The target is a SycD/LcrH family type III secretion system chaperone from Gammaproteobacteria.

Target sequence: MDLNDQKMLADYLKRGGSMKILCEMDESALETVYNYAFQLFENGQLNEAHRLFYFLANMDQWNFDYLLALGICCQKMGEHEQAIYCFSRSGQRELSDPRSSYYAGLSYQCLGNKQYARKAFNAAVQWCSDKPEYQDLKLKISAALARTMLEI

Starting binder sequence: MELSEEEKEEAIELLRDIFDVFREISGLSPRTIYRLLYFFLFKIGYDIDDARDVMSEFKERIREEEQ

All structures and binding outcomes here are computed, and none has been measured.

## Design 1: positions 25, 43 and 48

Assuming the binder acquires Ile25 to Leu, Lys43 to His and Ile48 to Val, the complex is predicted to be far less stable. Leu25 still lies against target Tyr36, and Val48 keeps target Gln6 and Lys7 while adding Leu3. The larger change is in the binder's second helix, where His43 leaves target Leu13 and Met59 for Met19 and hydrogen bonds to Asn58 and Gln61. The blame cannot be assigned to any one mutation, and the starting binder remains the running best.

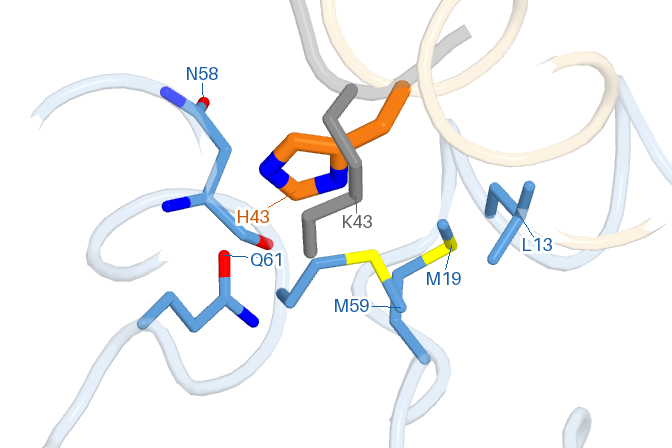
Lys43 to His near target Leu13, Asn58, Met59 and Gln61, with the old side chain gray, the new one orange and target residues blue. Only one of the repeated predictions is pictured each time, with dashes for its possible hydrogen bonds; the text goes by what most predictions agree on, which may be fewer bonds.

## Design 2: positions 24 and 52

Binding-wise, the variant with Glu24 to Asp and Arg52 to Lys is predicted to be essentially unchanged. Position 24 only grazes target Tyr36 either way, and position 52 trades faint contact with target Leu3 and Gln6 for faint contact with Arg15. Both swaps preserve charge at the interface's edge, which probably explains the tolerance. Neither is kept.

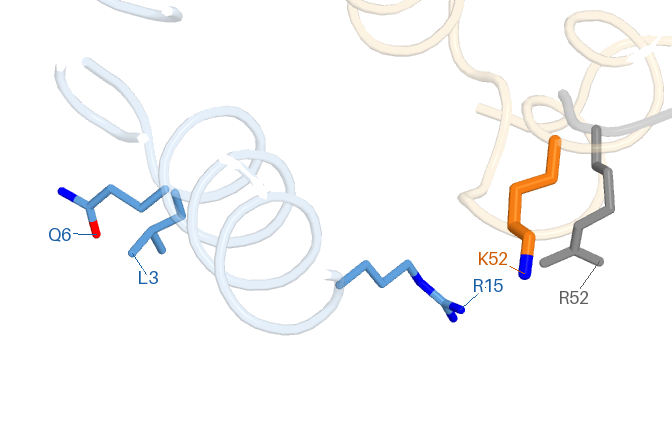
Arg52 to Lys, with target Leu3, Gln6 and Arg15.

## Design 3: position 43

Flag on Lys43 to Tyr: a large predicted affinity loss. Lysine rests against target Leu13 and Met59, whereas the tyrosine variant has no reliable docked structure. A rigid ring may be unable to follow the path of lysine's slender, flexible chain.

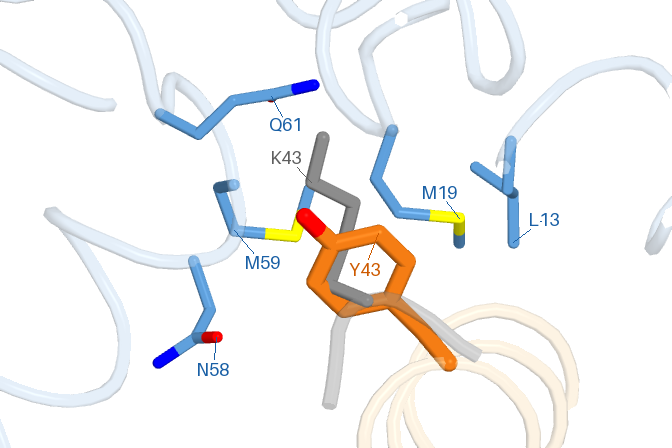
Lys43 to Tyr, with target Leu13, Met19 and Met59.

## Design 4: positions 39 and 43

Benchmarked against the running best, the variant with Phe39 to Leu and Lys43 to Tyr ranks far lower for predicted binding. The original Phe39 sits among target Leu9, Met19, Leu22, Cys23 and Met59, but the variant cannot be placed with confidence. Tyr43 does this alone, so little is learned about Leu39.

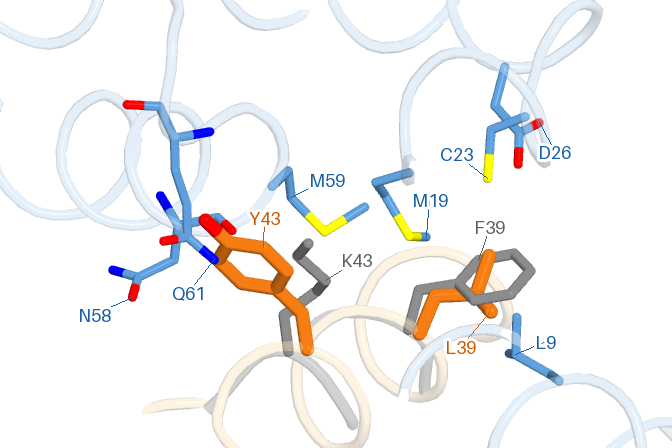
Lys43 to Tyr and Phe39 to Leu, overlaid on the earlier pose, with target Leu9, Met19 and Met59.

## Design 5: positions 25 and 39

In comparison to the running best, the binder carrying Ile25 to Phe and Phe39 to Leu shows a large loss of predicted affinity. Phe25 still meets target Tyr36, while the smaller Leu39 retains only target Leu9 and Met19. The binder shifts, and its Asp17 no longer packs against target Arg51. Either mutation could be responsible.

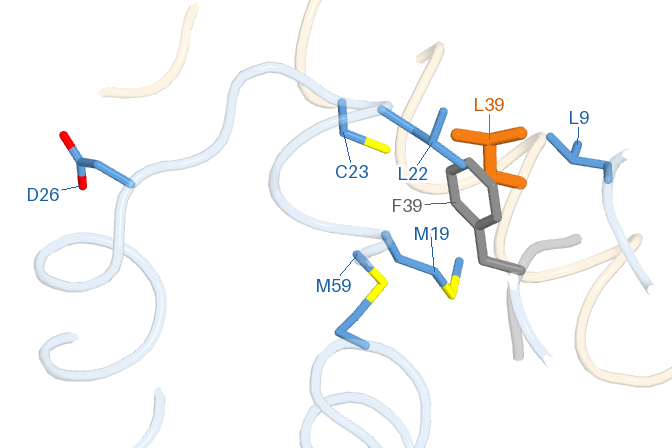
Phe39 to Leu, with target Leu9, Met19, Leu22 and Cys23.

## Design 6: positions 14 and 28

With Leu14 to Glu and Leu28 to Phe, the modelled complex is less stable. In the first helix, position 14 leaves target Tyr54 for Arg51, giving up a nonpolar contact with an aromatic ring. In the following loop, Phe28 keeps target Ala29 but exchanges Thr32 for Met25. Binder Leu36 also loses target Phe55, so weaker hydrophobic packing is a plausible cause.

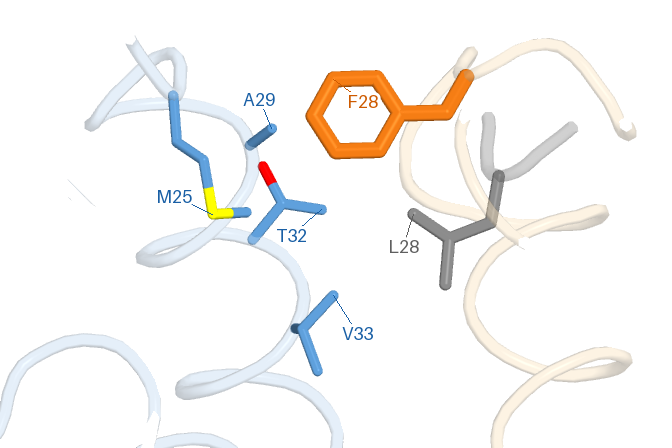
Leu28 to Phe, with target Met25, Ala29 and Thr32.

## Design 7: position 26

For binding, the Ser26 to Leu variant is predicted to be impaired. This loop serine hardly reaches target Thr32, while leucine settles against both Thr32 and Ala29. However, binder Leu28 loses Ala29, and binder Phe22 and Phe39 lose target Leu52 and Met59, respectively. The added bulk seems to displace existing packing.

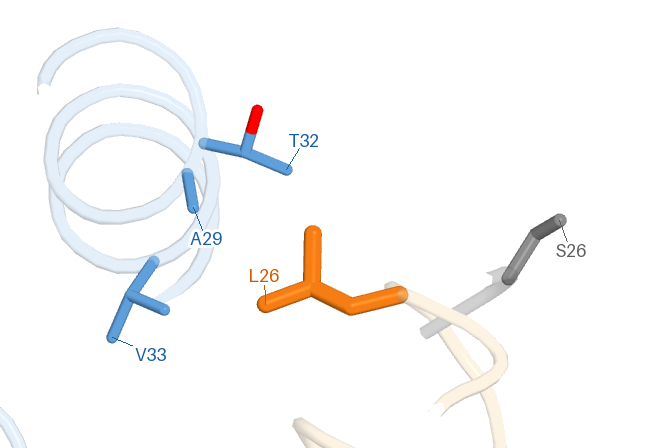
Ser26 to Leu, with the old binder overlaid on the new pose, near target Ala29 and Thr32.

## Design 8: position 22

Phe22 to Leu is flagged for a predicted drop in affinity. From the first helix, phenylalanine spans target Val33, Leu52 and Phe55, but leucine reaches only Phe55. The smaller side chain probably leaves this hydrophobic patch underfilled in the starting background.

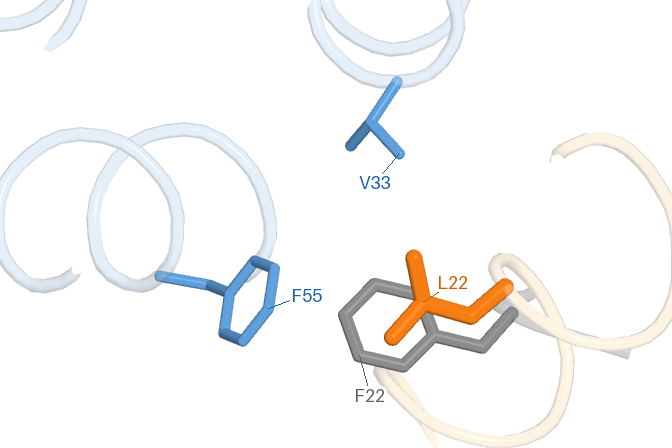
Phe22 to Leu, with the old binder overlaid on the new pose, near target Val33 and Phe55.

## Design 9: positions 22, 34 and 38

Against the running best, the variant with Phe22 to Tyr, Tyr34 to Glu and Tyr38 to Phe ranks far lower for computed binding. No dependable pose emerges. Binder Tyr34 has no consistent target contact and Tyr38 only brushes target Gln6, so suspicion falls on the hydroxyl added at position 22, facing a nonpolar patch. This design does not isolate it.

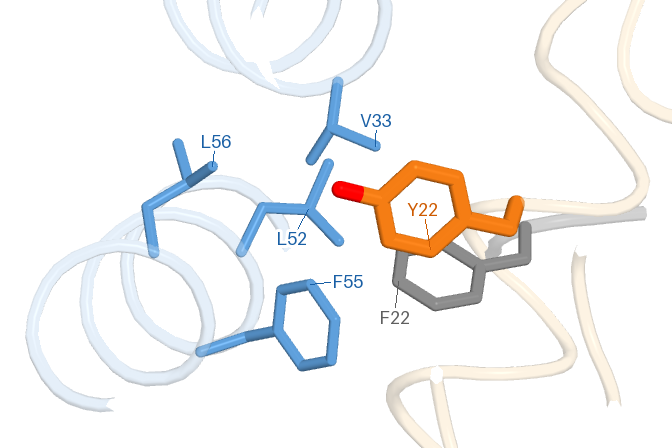
Phe22 to Tyr, overlaid on the earlier pose, with target Val33, Leu52 and Phe55.

## Design 10: positions 21 and 35

Relative to the running best, the binder carrying Val21 to Glu and Arg35 to Met shows a large predicted loss of affinity. Val21 nestles against target Tyr36 and Leu52. Glutamate loses Tyr36 and brings its negative charge close to target Glu48, making repulsion a likely culprit. Position 35 gives up only a marginal contact with target Met25.

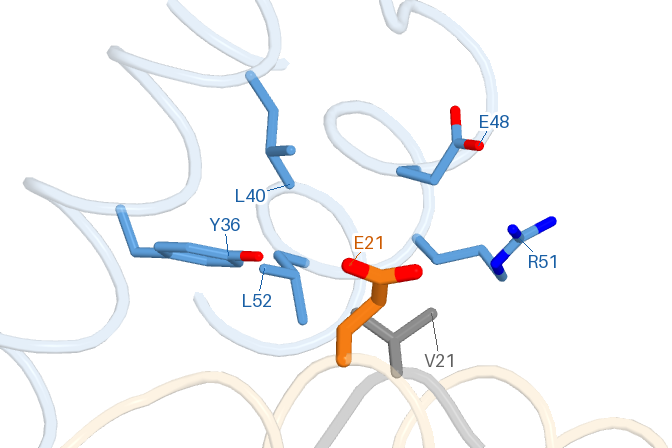
Val21 to Glu, with target Tyr36, Glu48 and Leu52.

## Design 11: positions 22 and 43

If the binder takes on Phe22 to Leu and Lys43 to His, the complex is expected to be far less stable. Both original residues pack against the target, and the variant has no trustworthy pose. Leu22 alone costs less, suggesting that histidine, like tyrosine, is a poor substitute for Lys43.

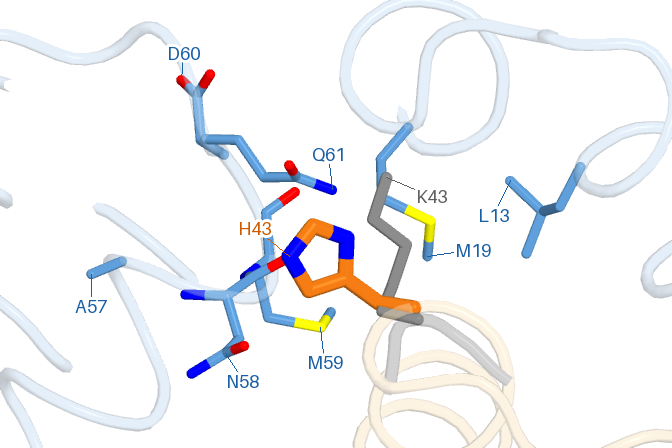
Lys43 to His, overlaid on the earlier pose, with target Leu13, Asn58 and Met59.

## Design 12: position 52

In binding terms, the Arg52 to Trp variant is predicted to be severely impaired. Both residues, in the third helix, merely skim target Leu3 and Gln6, so local contacts do not explain the result. The binder does shift, and its Phe22, Leu28 and Phe39 each lose some packing.

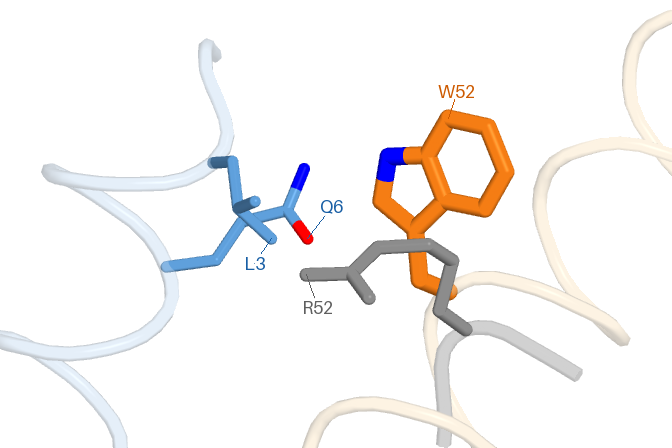
Arg52 to Trp, with target Leu3 and Gln6.

## Design 13: positions 2, 22 and 43

Flag on Glu2 to Asn, Phe22 to Leu and Lys43 to His: a large computed affinity loss. As in design 11, the binder's placement is uncertain. Binder Glu2 has no stable contact with the target, and removing its charge does not rescue the other mutations.

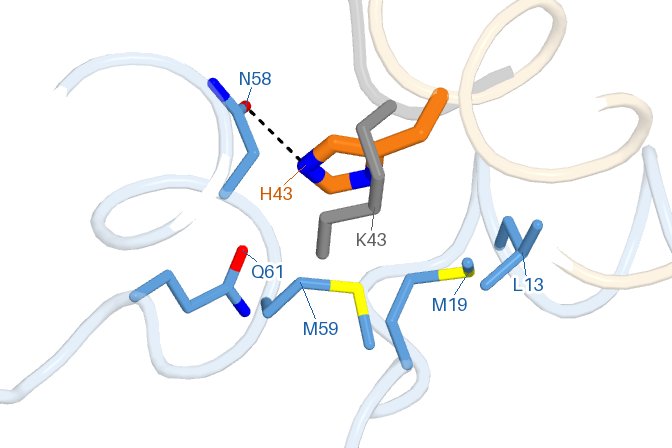
Lys43 to His, with target Leu13, Met19 and Met59.

## Design 14: positions 17 and 25

Benchmarked against the running best, the variant with Asp17 to Thr and Ile25 to Leu ranks higher for predicted binding. Asp17 forms a salt bridge with target Arg51. Threonine hydrogen bonds to that arginine and also packs against target Leu52, suiting a spot where polar and nonpolar surfaces meet. Binder Glu13 picks up the salt bridge, and Leu25 adds target Thr32 to its Tyr36 contact. The credit cannot be divided, and both mutations enter the new running best.

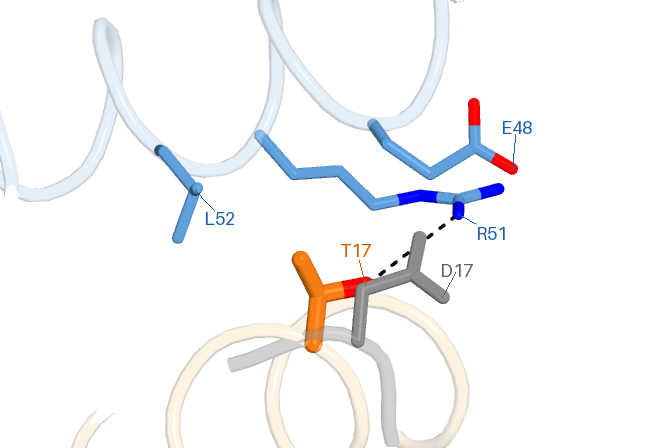
Asp17 to Thr, with the old binder overlaid on the new pose, near target Glu48, Arg51 and Leu52.

## Design 15: positions 21, 36 and 39

Compared with the running best, the binder carrying Val21 to Leu, Leu36 to Val and Phe39 to Tyr shows a large loss of modelled affinity. Leu21 keeps target Tyr36 but loses Val33 and Leu52, while Val36 retains target Met25, Phe55 and Met59. Tyr39 loses target Leu22 and Cys23 and brings a hydroxyl to a greasy surface. Poorer fit at position 21 or 39 is plausible.

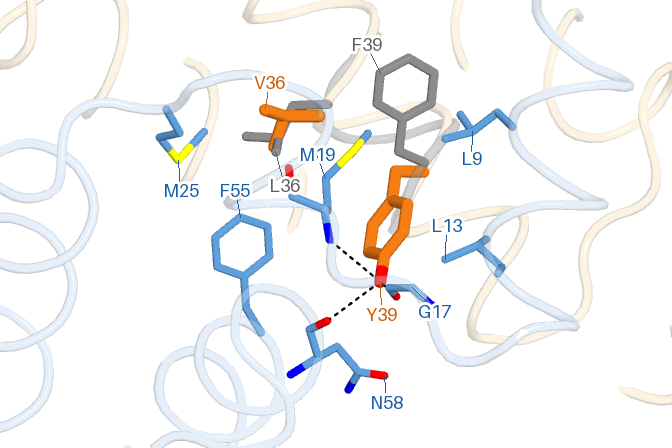
Phe39 to Tyr and Leu36 to Val, with target Leu9, Leu13, Met19 and Phe55.

## Design 16: position 39

Assuming the binder acquires Phe39 to Leu, the complex is predicted to be more stable. Leucine keeps target Leu13 but gives up Leu9, Met19, Leu22 and Cys23. Its neighbors compensate: binder Phe40 gains target Met19, and binder Lys43 gains target Leu13 and a hydrogen bond to the Gly17 backbone. The smaller residue may let the second helix seat better. Its poor showing in designs 4 and 5 may reflect the accompanying mutations or the earlier background. Leu39 joins the running best.

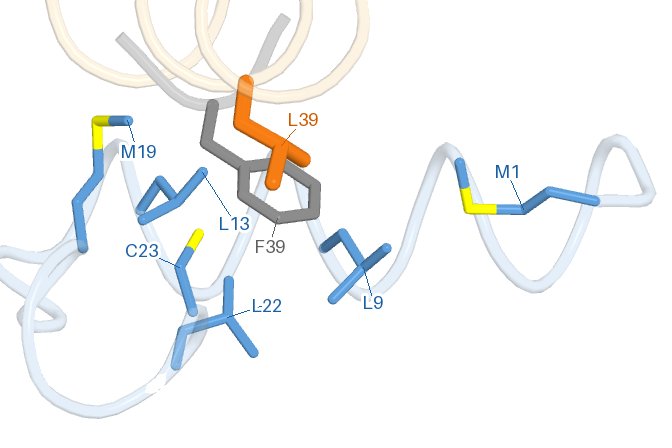
Phe39 to Leu, with target Leu9, Leu13, Met19, Leu22 and Cys23.

## Design 17: positions 13, 18 and 22

Binding-wise, the variant with Glu13 to Gln, Ile18 to Asn and Phe22 to Leu is predicted to be improved. Position 13 is now marginal to target Arg51 with either residue. Asn18 keeps isoleucine's contact with target Phe55, adds Leu52 and hydrogen bonds to the Arg51 backbone. Leu22 loses target Val33 but holds Phe55, which binder Leu37 now also reaches. Leu22 is unfavorable in design 8, so its surroundings may offset the cost here. All three mutations are carried forward.

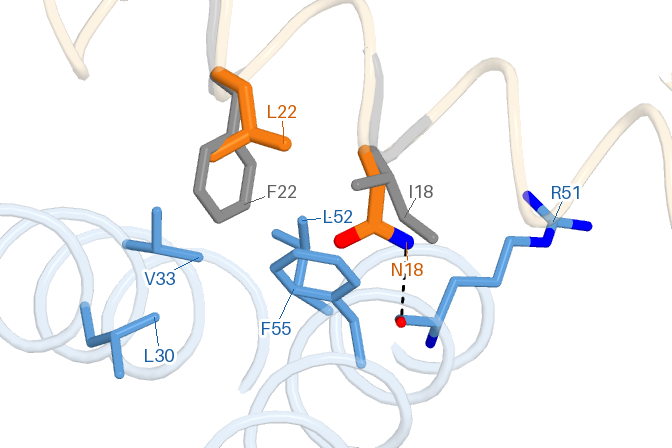
Ile18 to Asn and Phe22 to Leu, with target Val33, Arg51, Leu52 and Phe55.

## Design 18: position 22

Leu22 to Tyr is flagged for a large predicted affinity loss. Leucine leans on target Phe55, while the tyrosine variant yields no convincing complex, echoing design 9. Phenylalanine is accommodated here in earlier designs, so the hydroxyl's length or polarity is the likely problem.

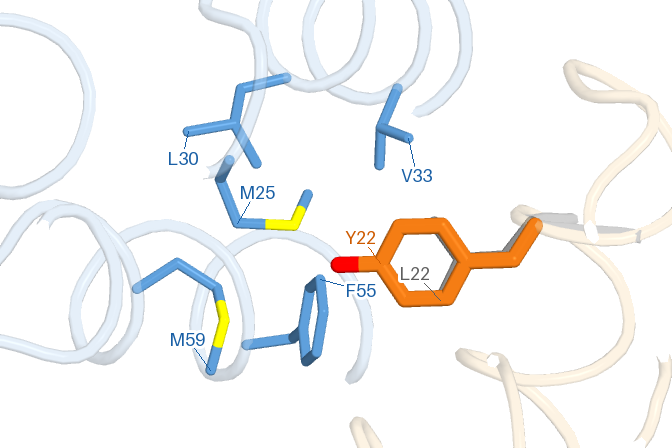
Leu22 to Tyr, overlaid on the earlier pose, with target Val33, Phe55 and Met59.

## Design 19: positions 42 and 48

Set against the running best, the variant with Phe42 to Lys and Ile48 to Val ranks far lower for predicted binding. Phe42 covers target Ala10 and Leu13, and Ile48 rests on target Leu3, Gln6 and Lys7. Both replacements only graze target Gln6, and binder Tyr38 loses its hydrogen bond to that residue. Together they appear to loosen the hold on the target's N-terminal helix.

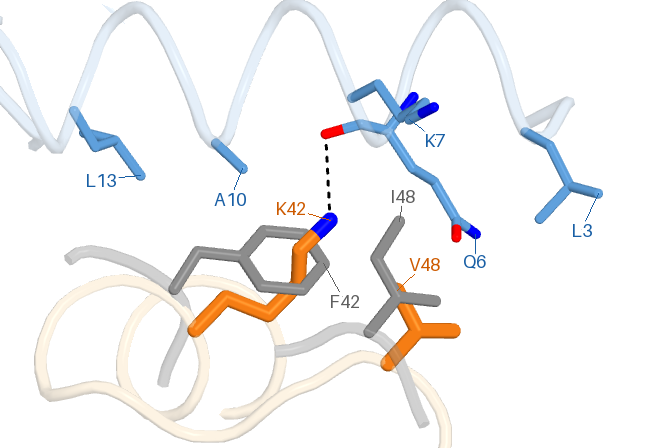
Phe42 to Lys and Ile48 to Val, with target Leu3, Gln6, Lys7, Ala10 and Leu13.

## What the predictions favor

The overall best is design 17, which has a confidently modelled interface and far better predicted binding than the start. It carries Glu13 to Gln, Asp17 to Thr, Ile18 to Asn, Phe22 to Leu, Ile25 to Leu and Phe39 to Leu.

Final binder sequence: MELSEEEKEEAIQLLRTNFDVLRELSGLSPRTIYRLLYLFLFKIGYDIDDARDVMSEFKERIREEEQ

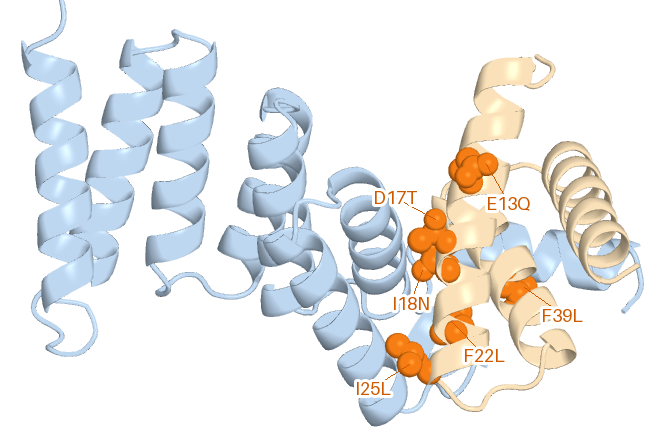
The final complex, with the target pale blue, the binder pale orange and changed side chains as orange spheres.

The predictions favor a mostly hydrophobic interface with a few well-placed polar groups. Binder Leu22, Leu36, Leu37 and Phe40 gather around target Phe55, while Leu14, Val21 and Leu25 cover target Tyr54, Leu52 and Tyr36, respectively. Small polar residues at binder positions 17 and 18 hydrogen bond to target Arg51, though each was tested only in combination.

At the target's N-terminal helix, the models favor leucine at binder position 39 in the later background, with the large nonpolar Phe42 and Ile48 retained. Position 43 suits a flexible lysine, which packs on target Leu13 and hydrogen bonds to Gly17 and Gln61.

The predictions argue against tyrosine at binder position 22, rings at 43, leucine at 26, tryptophan at 52 and, less directly, negative charge at 21 near target Glu48.